# Designing a minibinder against a Myxococcota tRNA-binding domain-containing protein

The starting design is a helical minibinder of 85 residues that sits against a tRNA-binding domain-containing protein from Myxococcota, mainly through its second and third helices. All structures and binding effects described here come from computation, not experiment.

Target sequence: MPFDDFARLDLRIGVVASAERVKKKDRLLDLRVDTGDGAPRRIISGIAASYAPEELVGKRVVVLCNLPPRDFGKGLVSEGMLLTAEVDGRVRTITVEDAAPGTPVL

Starting binder sequence: MSVVERILAFAETGFYLELAARILPLLRRQNGDLTPEDAARAIAMTFYVNYGDEDEEEELRAFMDSPEFREMLRRLEEYVRRQQQ

Predicted starting complex, target first:
Amino acid sequence: MPFDDFARLDLRIGVVASAERVKKKDRLLDLRVDTGDGAPRRIISGIAASYAPEELVGKRVVVLCNLPPRDFGKGLVSEGMLLTAEVDGRVRTITVEDAAPGTPVL
Amino acid sequence: MSVVERILAFAETGFYLELAARILPLLRRQNGDLTPEDAARAIAMTFYVNYGDEDEEEELRAFMDSPEFREMLRRLEEYVRRQQQ
Repeated sequence: MPFDDFARLDLRIGVVASAERVKKKDRLLDLRVDTGDGAPRRIISGIAASYAPEELVGKRVVVLCNLPPRDFGKGLVSEGMLLTAEVDGRVRTITVEDAAPGTPVL
Repeated sequence: MSVVERILAFAETGFYLELAARILPLLRRQNGDLTPEDAARAIAMTFYVNYGDEDEEEELRAFMDSPEFREMLRRLEEYVRRQQQ
């Protein structure tokens, strides 16, 4: 295994700055996530069945930052991948307490 | 491209194994004693919530019982084992 490939994943702690429902896409939330590198990243994720937007503001989440952006159409472009797991049949964000935005997950 | 196709494409990169190995400790802190299979399932669910449509859920669940997923998992188990040497 090349060590350099391992070190190239850009996996970070983010803090959710805002969350909104996406019009006409009931499953999607439109998040702005502070990943410590300037303006928050826009993250579009299908977690609306598991979370109200208000629950997410201020939450620490884990974001994979170095994948190509995802375009959901109509200008909905996601700039990272929000990490989740299914726990007891429910989708849950993977989270870390008390870490600063931008903290690398090594 | 379907969400399962996206997962399989990602699994062919060097990033799948590394991502799964990095998140397994976080999952264990959050949810108890979990296995490499739990990390692989979390990656599949992550792709579903970030890239999938609602009507792909049944296909995702079938994929996680498929030979293709078992091969993804076998590769991860070997990778994790080798890192512990």

Binder helix 2 lies along a hydrophobic stretch that includes the target's Leu9, Leu11, Ile94 and Val105. Helix 3 covers the target's Met81 to Glu86, and the loop after it reaches the target's Arg27. Every mutation below is in the binder, and each trial is compared with the template, the best design so far.

1. What happens with R29E, M45V and E54G? The combination is predicted to be neutral, so the template stays. Position 29 has no steady contact either way. In helix 3, Met45 packs against the target's Glu86 and Val91, which the shorter valine only grazes, while loop residue Gly54 all but loses the target's Arg27. These contacts may matter little, or be offset by new packing between binder Leu19 and target Leu83.

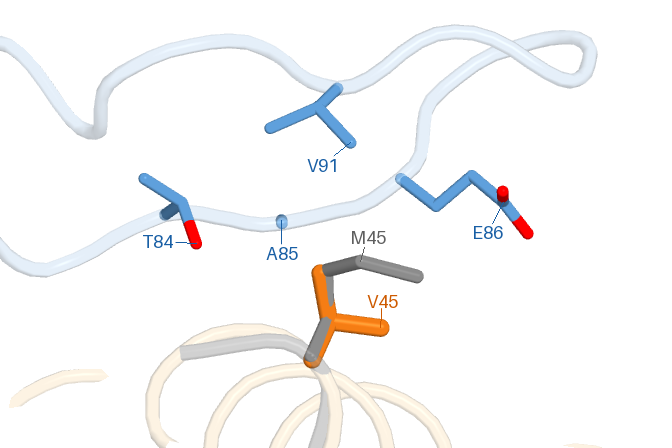
M45V near the target's Thr84, Ala85, Glu86 and Val91, with the old side chain gray, the new one orange and target residues blue. Each close-up shows one of several predicted models, with close polar atoms joined by dashes; a bond that most other predictions lack is treated as absent in the text.

2. How do F15Y, D53E and Y79F fare? Their predicted effect is neutral, and none is kept. Tyr15 in helix 2 still packs on the target's Leu9 and adds a hydrogen bond to the backbone of Ala7. The longer Glu53 forms a salt bridge with target Arg70, while position 79 stays off the interface. Lost packing against the target's Leu106 and Val87 may cancel these gains.

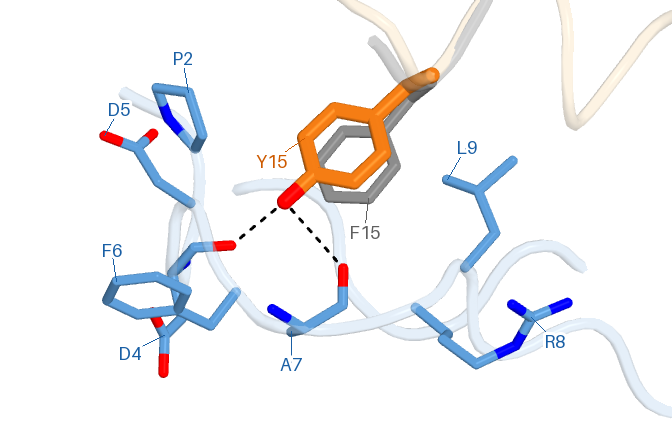
F15Y beside the target's Phe6, Ala7, Arg8 and Leu9.

3. Do N31D and D53T change anything? No real change is predicted, and the template stands. Asp31, in helix 2, keeps its packing on the target's Val87 and gains a salt bridge to Arg92. Thr53, like the aspartate before it, only brushes target Arg27. An added charge pair need not pay, perhaps because water already solvates both partners well.

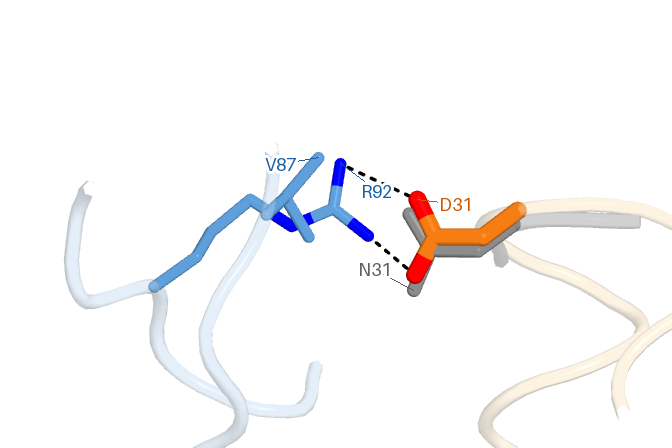
N31D with the target's Val87 and Arg92.

4. What about R6L with D53E? This pair is predicted to be beneficial and becomes the template. Arg6, in helix 1, sits close to the like-charged target Arg70; leucine removes that charge and packs on target Phe3. Binder Ala9 and Phe10 also gain packing, among the target's Phe3, Phe6 and Leu67, and Glu53 again pairs with Arg70. Since D53E brought no net gain in trial 2, settling helix 1 is a plausible explanation, though R6L is not tested alone.

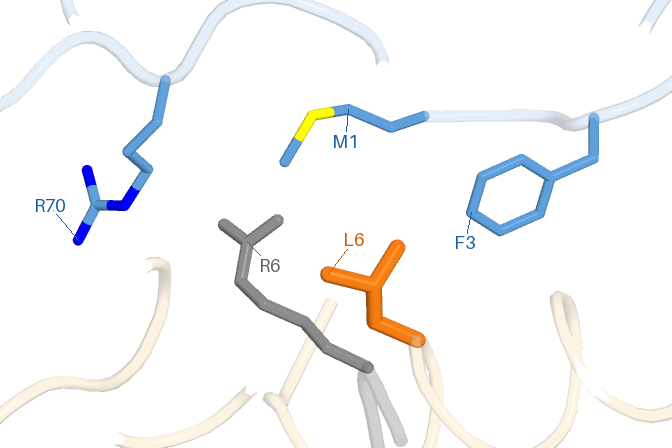
R6L near the target's Met1, Phe3 and Arg70.

5. Does the design respond to A9T and N50T? The prediction is neutral, so neither is carried forward. Thr9 extends helix 1's packing from the target's Phe3 to Pro2. In helix 3, Thr50 stays against target Met81 but loses asparagine's hydrogen bond to the Leu82 backbone, while its own backbone bonds to Arg70. The exchanges appear to balance.

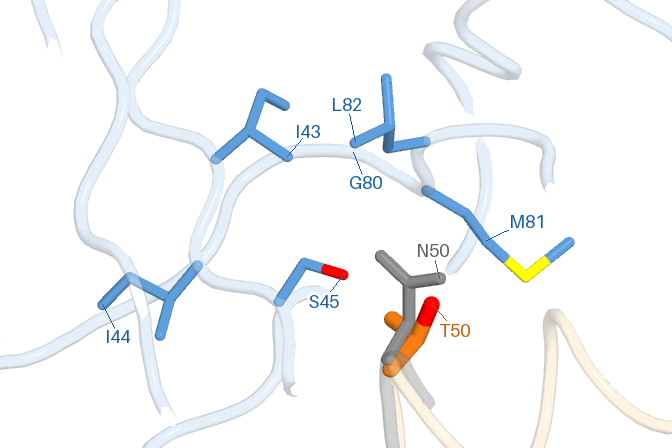
N50T among the target's Ser45, Gly80, Met81 and Leu82.

6. Where do R22H and E54Y lead? They are predicted to be deleterious and are dropped. From helix 2, Arg22 lays its long chain on the target's Leu9, Leu11 and Leu106 and hydrogen-bonds to the Val105 backbone. The shorter histidine retains only Leu106. Tyr54 keeps target Arg27 and adds a bond to the Asp26 backbone, but apparently cannot compensate.

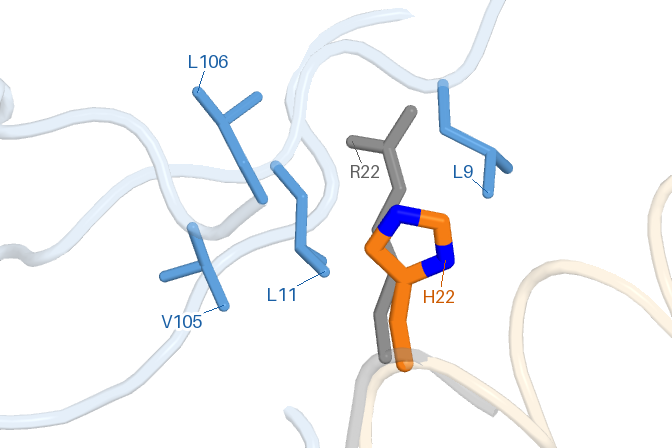
R22H with the target's Leu9, Leu11, Val105 and Leu106.

7. What follows from L27T, Y51F and R61Q? The set is predicted to be strongly deleterious and is not kept. Thr27 still meets the target's Ile94, though with a smaller, more polar side chain. Phe51, in helix 3, preserves tyrosine's packing but lacks the hydroxyl that bonds to the backbone of target Pro68. Gln61, in helix 4, gives up the salt bridge to target Glu86. Any of these changes could contribute.

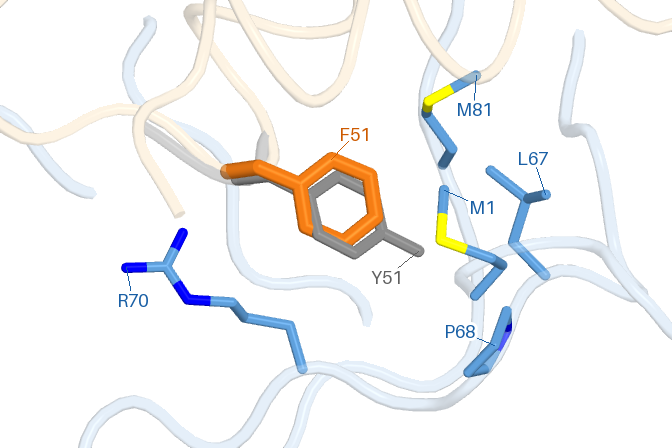
Y51F beside the target's Leu67, Pro68, Arg70 and Met81.

8. How does the interface take F15V and R22W? The predicted effect is strongly deleterious, leaving the template in place. Phe15 spans the target's Phe6 through Leu9, whereas valine scarcely reaches Leu9. Trp22 packs on the target's Leu11, Val62 and Leu83 but loses the Val105 hydrogen bond. Helix 1 also loses contacts with target Phe3, suggesting that the disturbance spreads beyond the mutated sites.

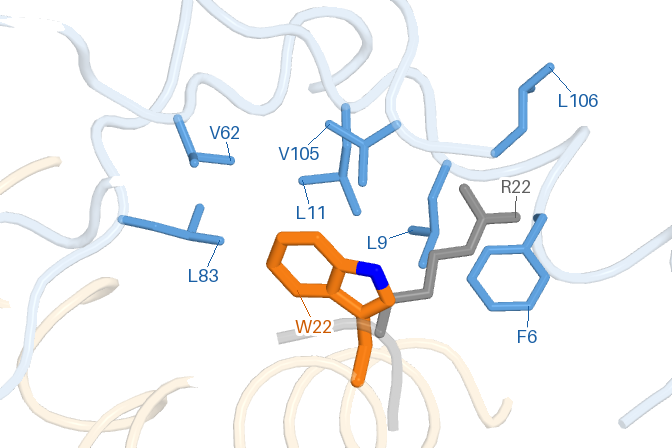
R22W among the target's Leu9, Leu11, Val62, Leu83 and Val105.

9. And F15I with G52D? These are predicted to be deleterious and are set aside. Ile15 holds only target Phe6, and helix 1 again loses packing on Phe3. Loop residue Asp52 makes just a glancing contact with target Arg27, while binder Glu57 now lies near the like-charged target Glu86. A branched aliphatic side chain seems a poor substitute for the broad ring at position 15.

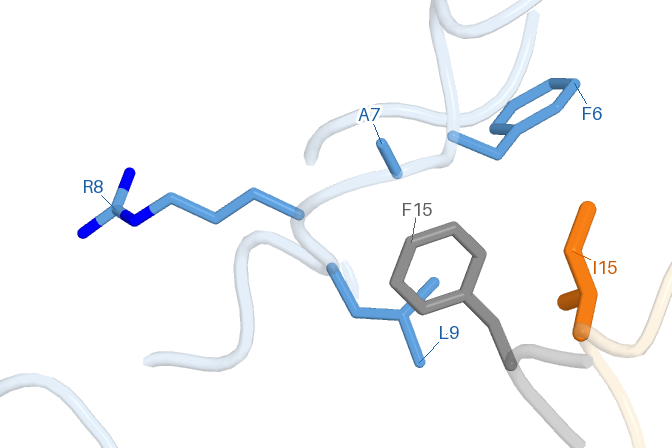
F15I next to the target's Phe6, Ala7, Arg8 and Leu9.

10. What comes of T46I and Y51R? Together they are predicted to be strongly deleterious, and the template is unchanged. In helix 3, Thr46 hydrogen-bonds to both the backbone and side chain of target Thr84; isoleucine packs there but can make neither bond. Arg51 keeps the bond to target Pro68, yet loses Leu67 and puts a positive charge beside Arg70. Both the missing hydroxyl and the added charge are plausible costs.

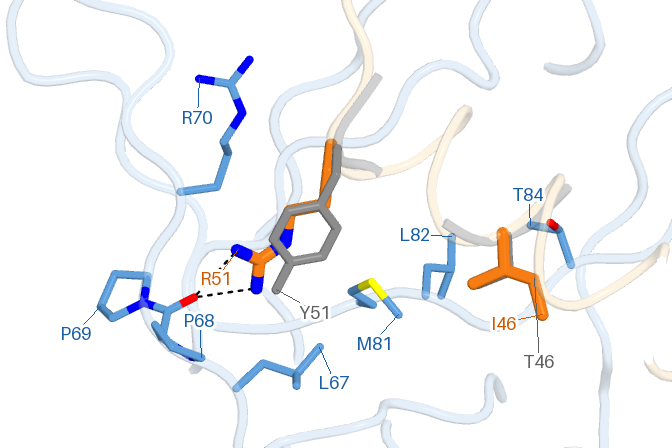
Y51R and T46I with the target's Leu67, Pro68, Arg70, Met81 and Thr84.

11. What do Q30E and T46S do? A neutral result is predicted, and neither is adopted. Gln30, in helix 2, bonds to the backbones of the target's Thr93 and Thr95, whereas glutamate bonds only to the Thr95 side chain. Ser46 retains both bonds to target Thr84 and the packing on Met81 and Leu83, which suggests that threonine's hydroxyl matters more than its methyl.

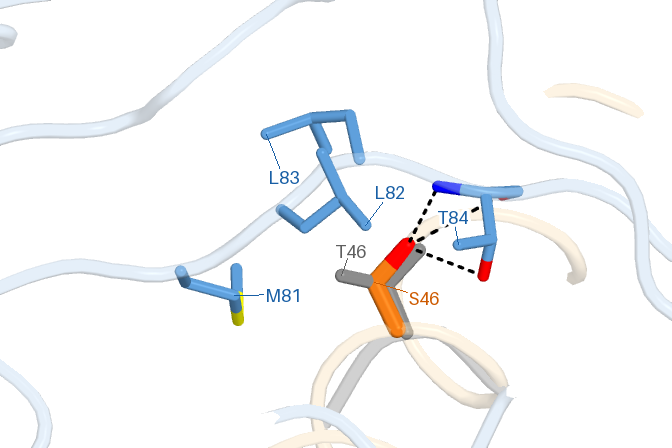
T46S against the target's Met81, Leu82, Leu83 and Thr84.

12. What is the effect of R22N and E53M? It is predicted to be strongly deleterious, so both are discarded. Asn22 touches only target Leu106, losing Leu9, Leu11 and the Val105 bond. Uncharged Met53 cannot form the salt bridge with target Arg70. Binder Phe15 also slips off the target's Ala7 and Arg8, so the cost may be shared across several sites.

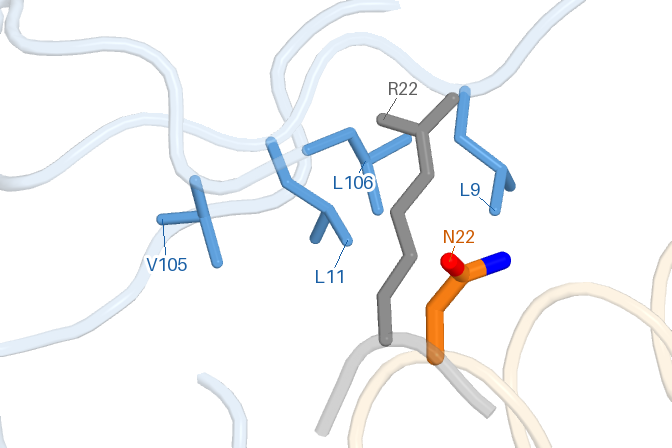
R22N near the target's Leu9, Leu11, Val105 and Leu106.

13. How about I23F and Q30Y in helix 2? The pair is predicted to be strongly deleterious and goes no further. Phe23 adds target Leu83 to its contact with Ile94. Tyr30 packs on the target's Val87 and Ile94 but forfeits the bonds to Thr93 and Thr95. Binder Leu19, Leu26 and Leu27 each lose packing, as though the rings keep the helix from seating closely.

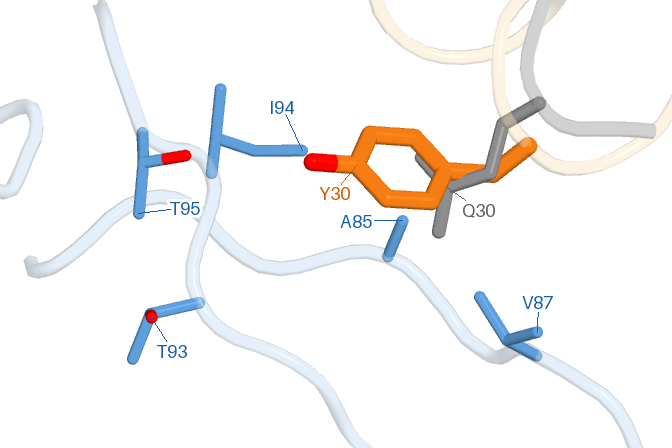
Q30Y near the target's Val87, Thr93, Ile94 and Thr95, with the old binder laid onto the new pose.

14. Do R22Q and M45T make a difference? They are predicted to be deleterious, and the template remains. Gln22, like histidine and asparagine, keeps only target Leu106, while Thr45 largely withdraws from target Glu86. Because shortening position 45 was tolerated in trial 1, the loss of arginine's reach is the likelier cause.

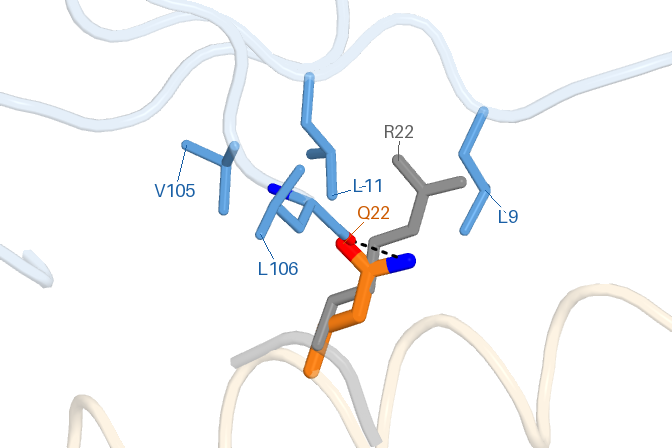
R22Q with the target's Leu9, Leu11, Val105 and Leu106.

15. What results from L17Y, T46S and Q84S? The combination is predicted to be beneficial, and all three enter the template. Positions 17, in helix 2, and 84, in helix 5, make no steady target contact before or after. Ser46 preserves threonine's interactions, as in the neutral trial 11. Binder Leu26 gains target Val105 while binder Leu19 loses Leu83, an exchange that does not clearly explain the improvement.

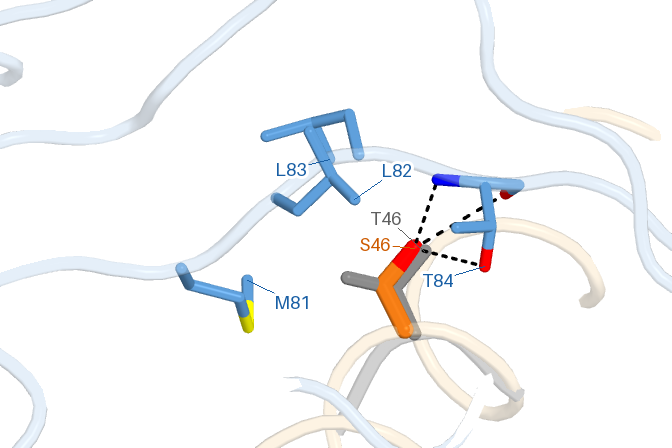
T46S beside the target's Met81, Leu82, Leu83 and Thr84.

16. How does helix 1 handle F10Y and T13V? The predicted outcome is deleterious, so neither is retained. Tyr10 keeps the target's Phe3 and Leu67 but loses Phe6. Val13 gives up threonine's packing on Phe3, and binder Leu6 loses that contact too. An added hydroxyl may suit this hydrophobic cluster poorly, although the two mutations cannot be separated.

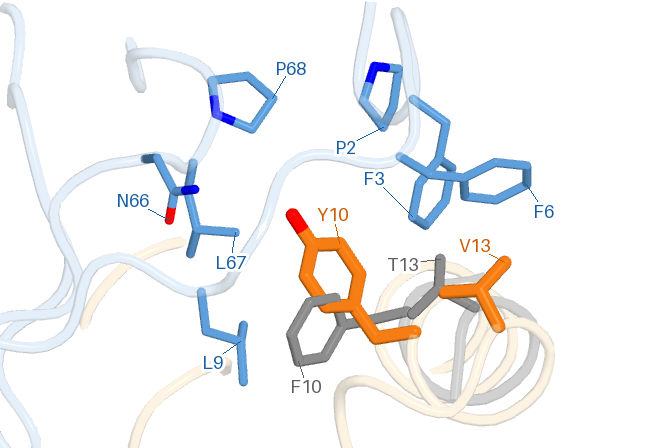
F10Y and T13V near the target's Phe3, Phe6 and Leu67.

The best design is the template from trial 15, carrying R6L, L17Y, T46S, D53E and Q84S. It is predicted to be far better than the start, with a confidently modelled interface.

Final binder sequence: MSVVELILAFAETGFYYELAARILPLLRRQNGDLTPEDAARAIAMSFYVNYGEEDEEEELRAFMDSPEFREMLRRLEEYVRRQSQ

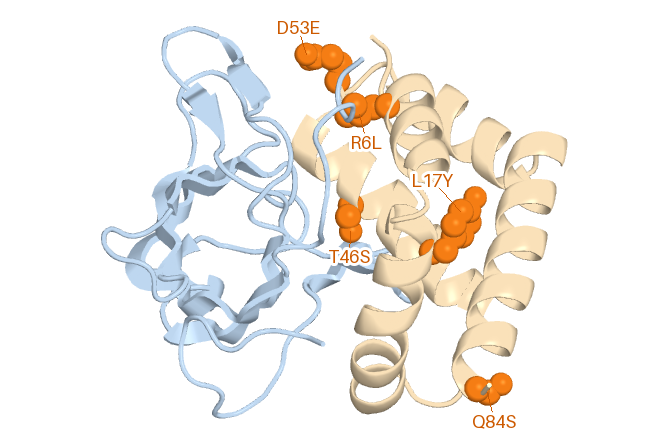
The final complex, with the target pale blue, the binder pale orange and side chains that differ from the start shown as orange spheres.

What does this target want? Judging from mutations tested in groups, the predictions favor hydrophobic binder residues at 6, 10 and 15, namely leucine and two phenylalanines, against the target's Phe3, Phe6, Leu9 and Leu67. They favor arginine at 22, long enough to pack on target Leu9 and Leu11 and bond to the Val105 backbone. Along the target's Ile94, they favor aliphatic residues at binder positions 23, 26 and 27, with a polar one at 30.

Further along the binder, the predictions favor a small hydroxyl side chain at 46 for target Thr84, tyrosine at 51 for Leu67 and Pro68, glutamate at 53 for Arg70 and, tentatively, arginine at 61 for Glu86. They disfavor positive charge near target Arg70, branched aliphatic residues at binder position 15, replacing binder Arg22, and bulky rings at binder positions 23 and 30 together.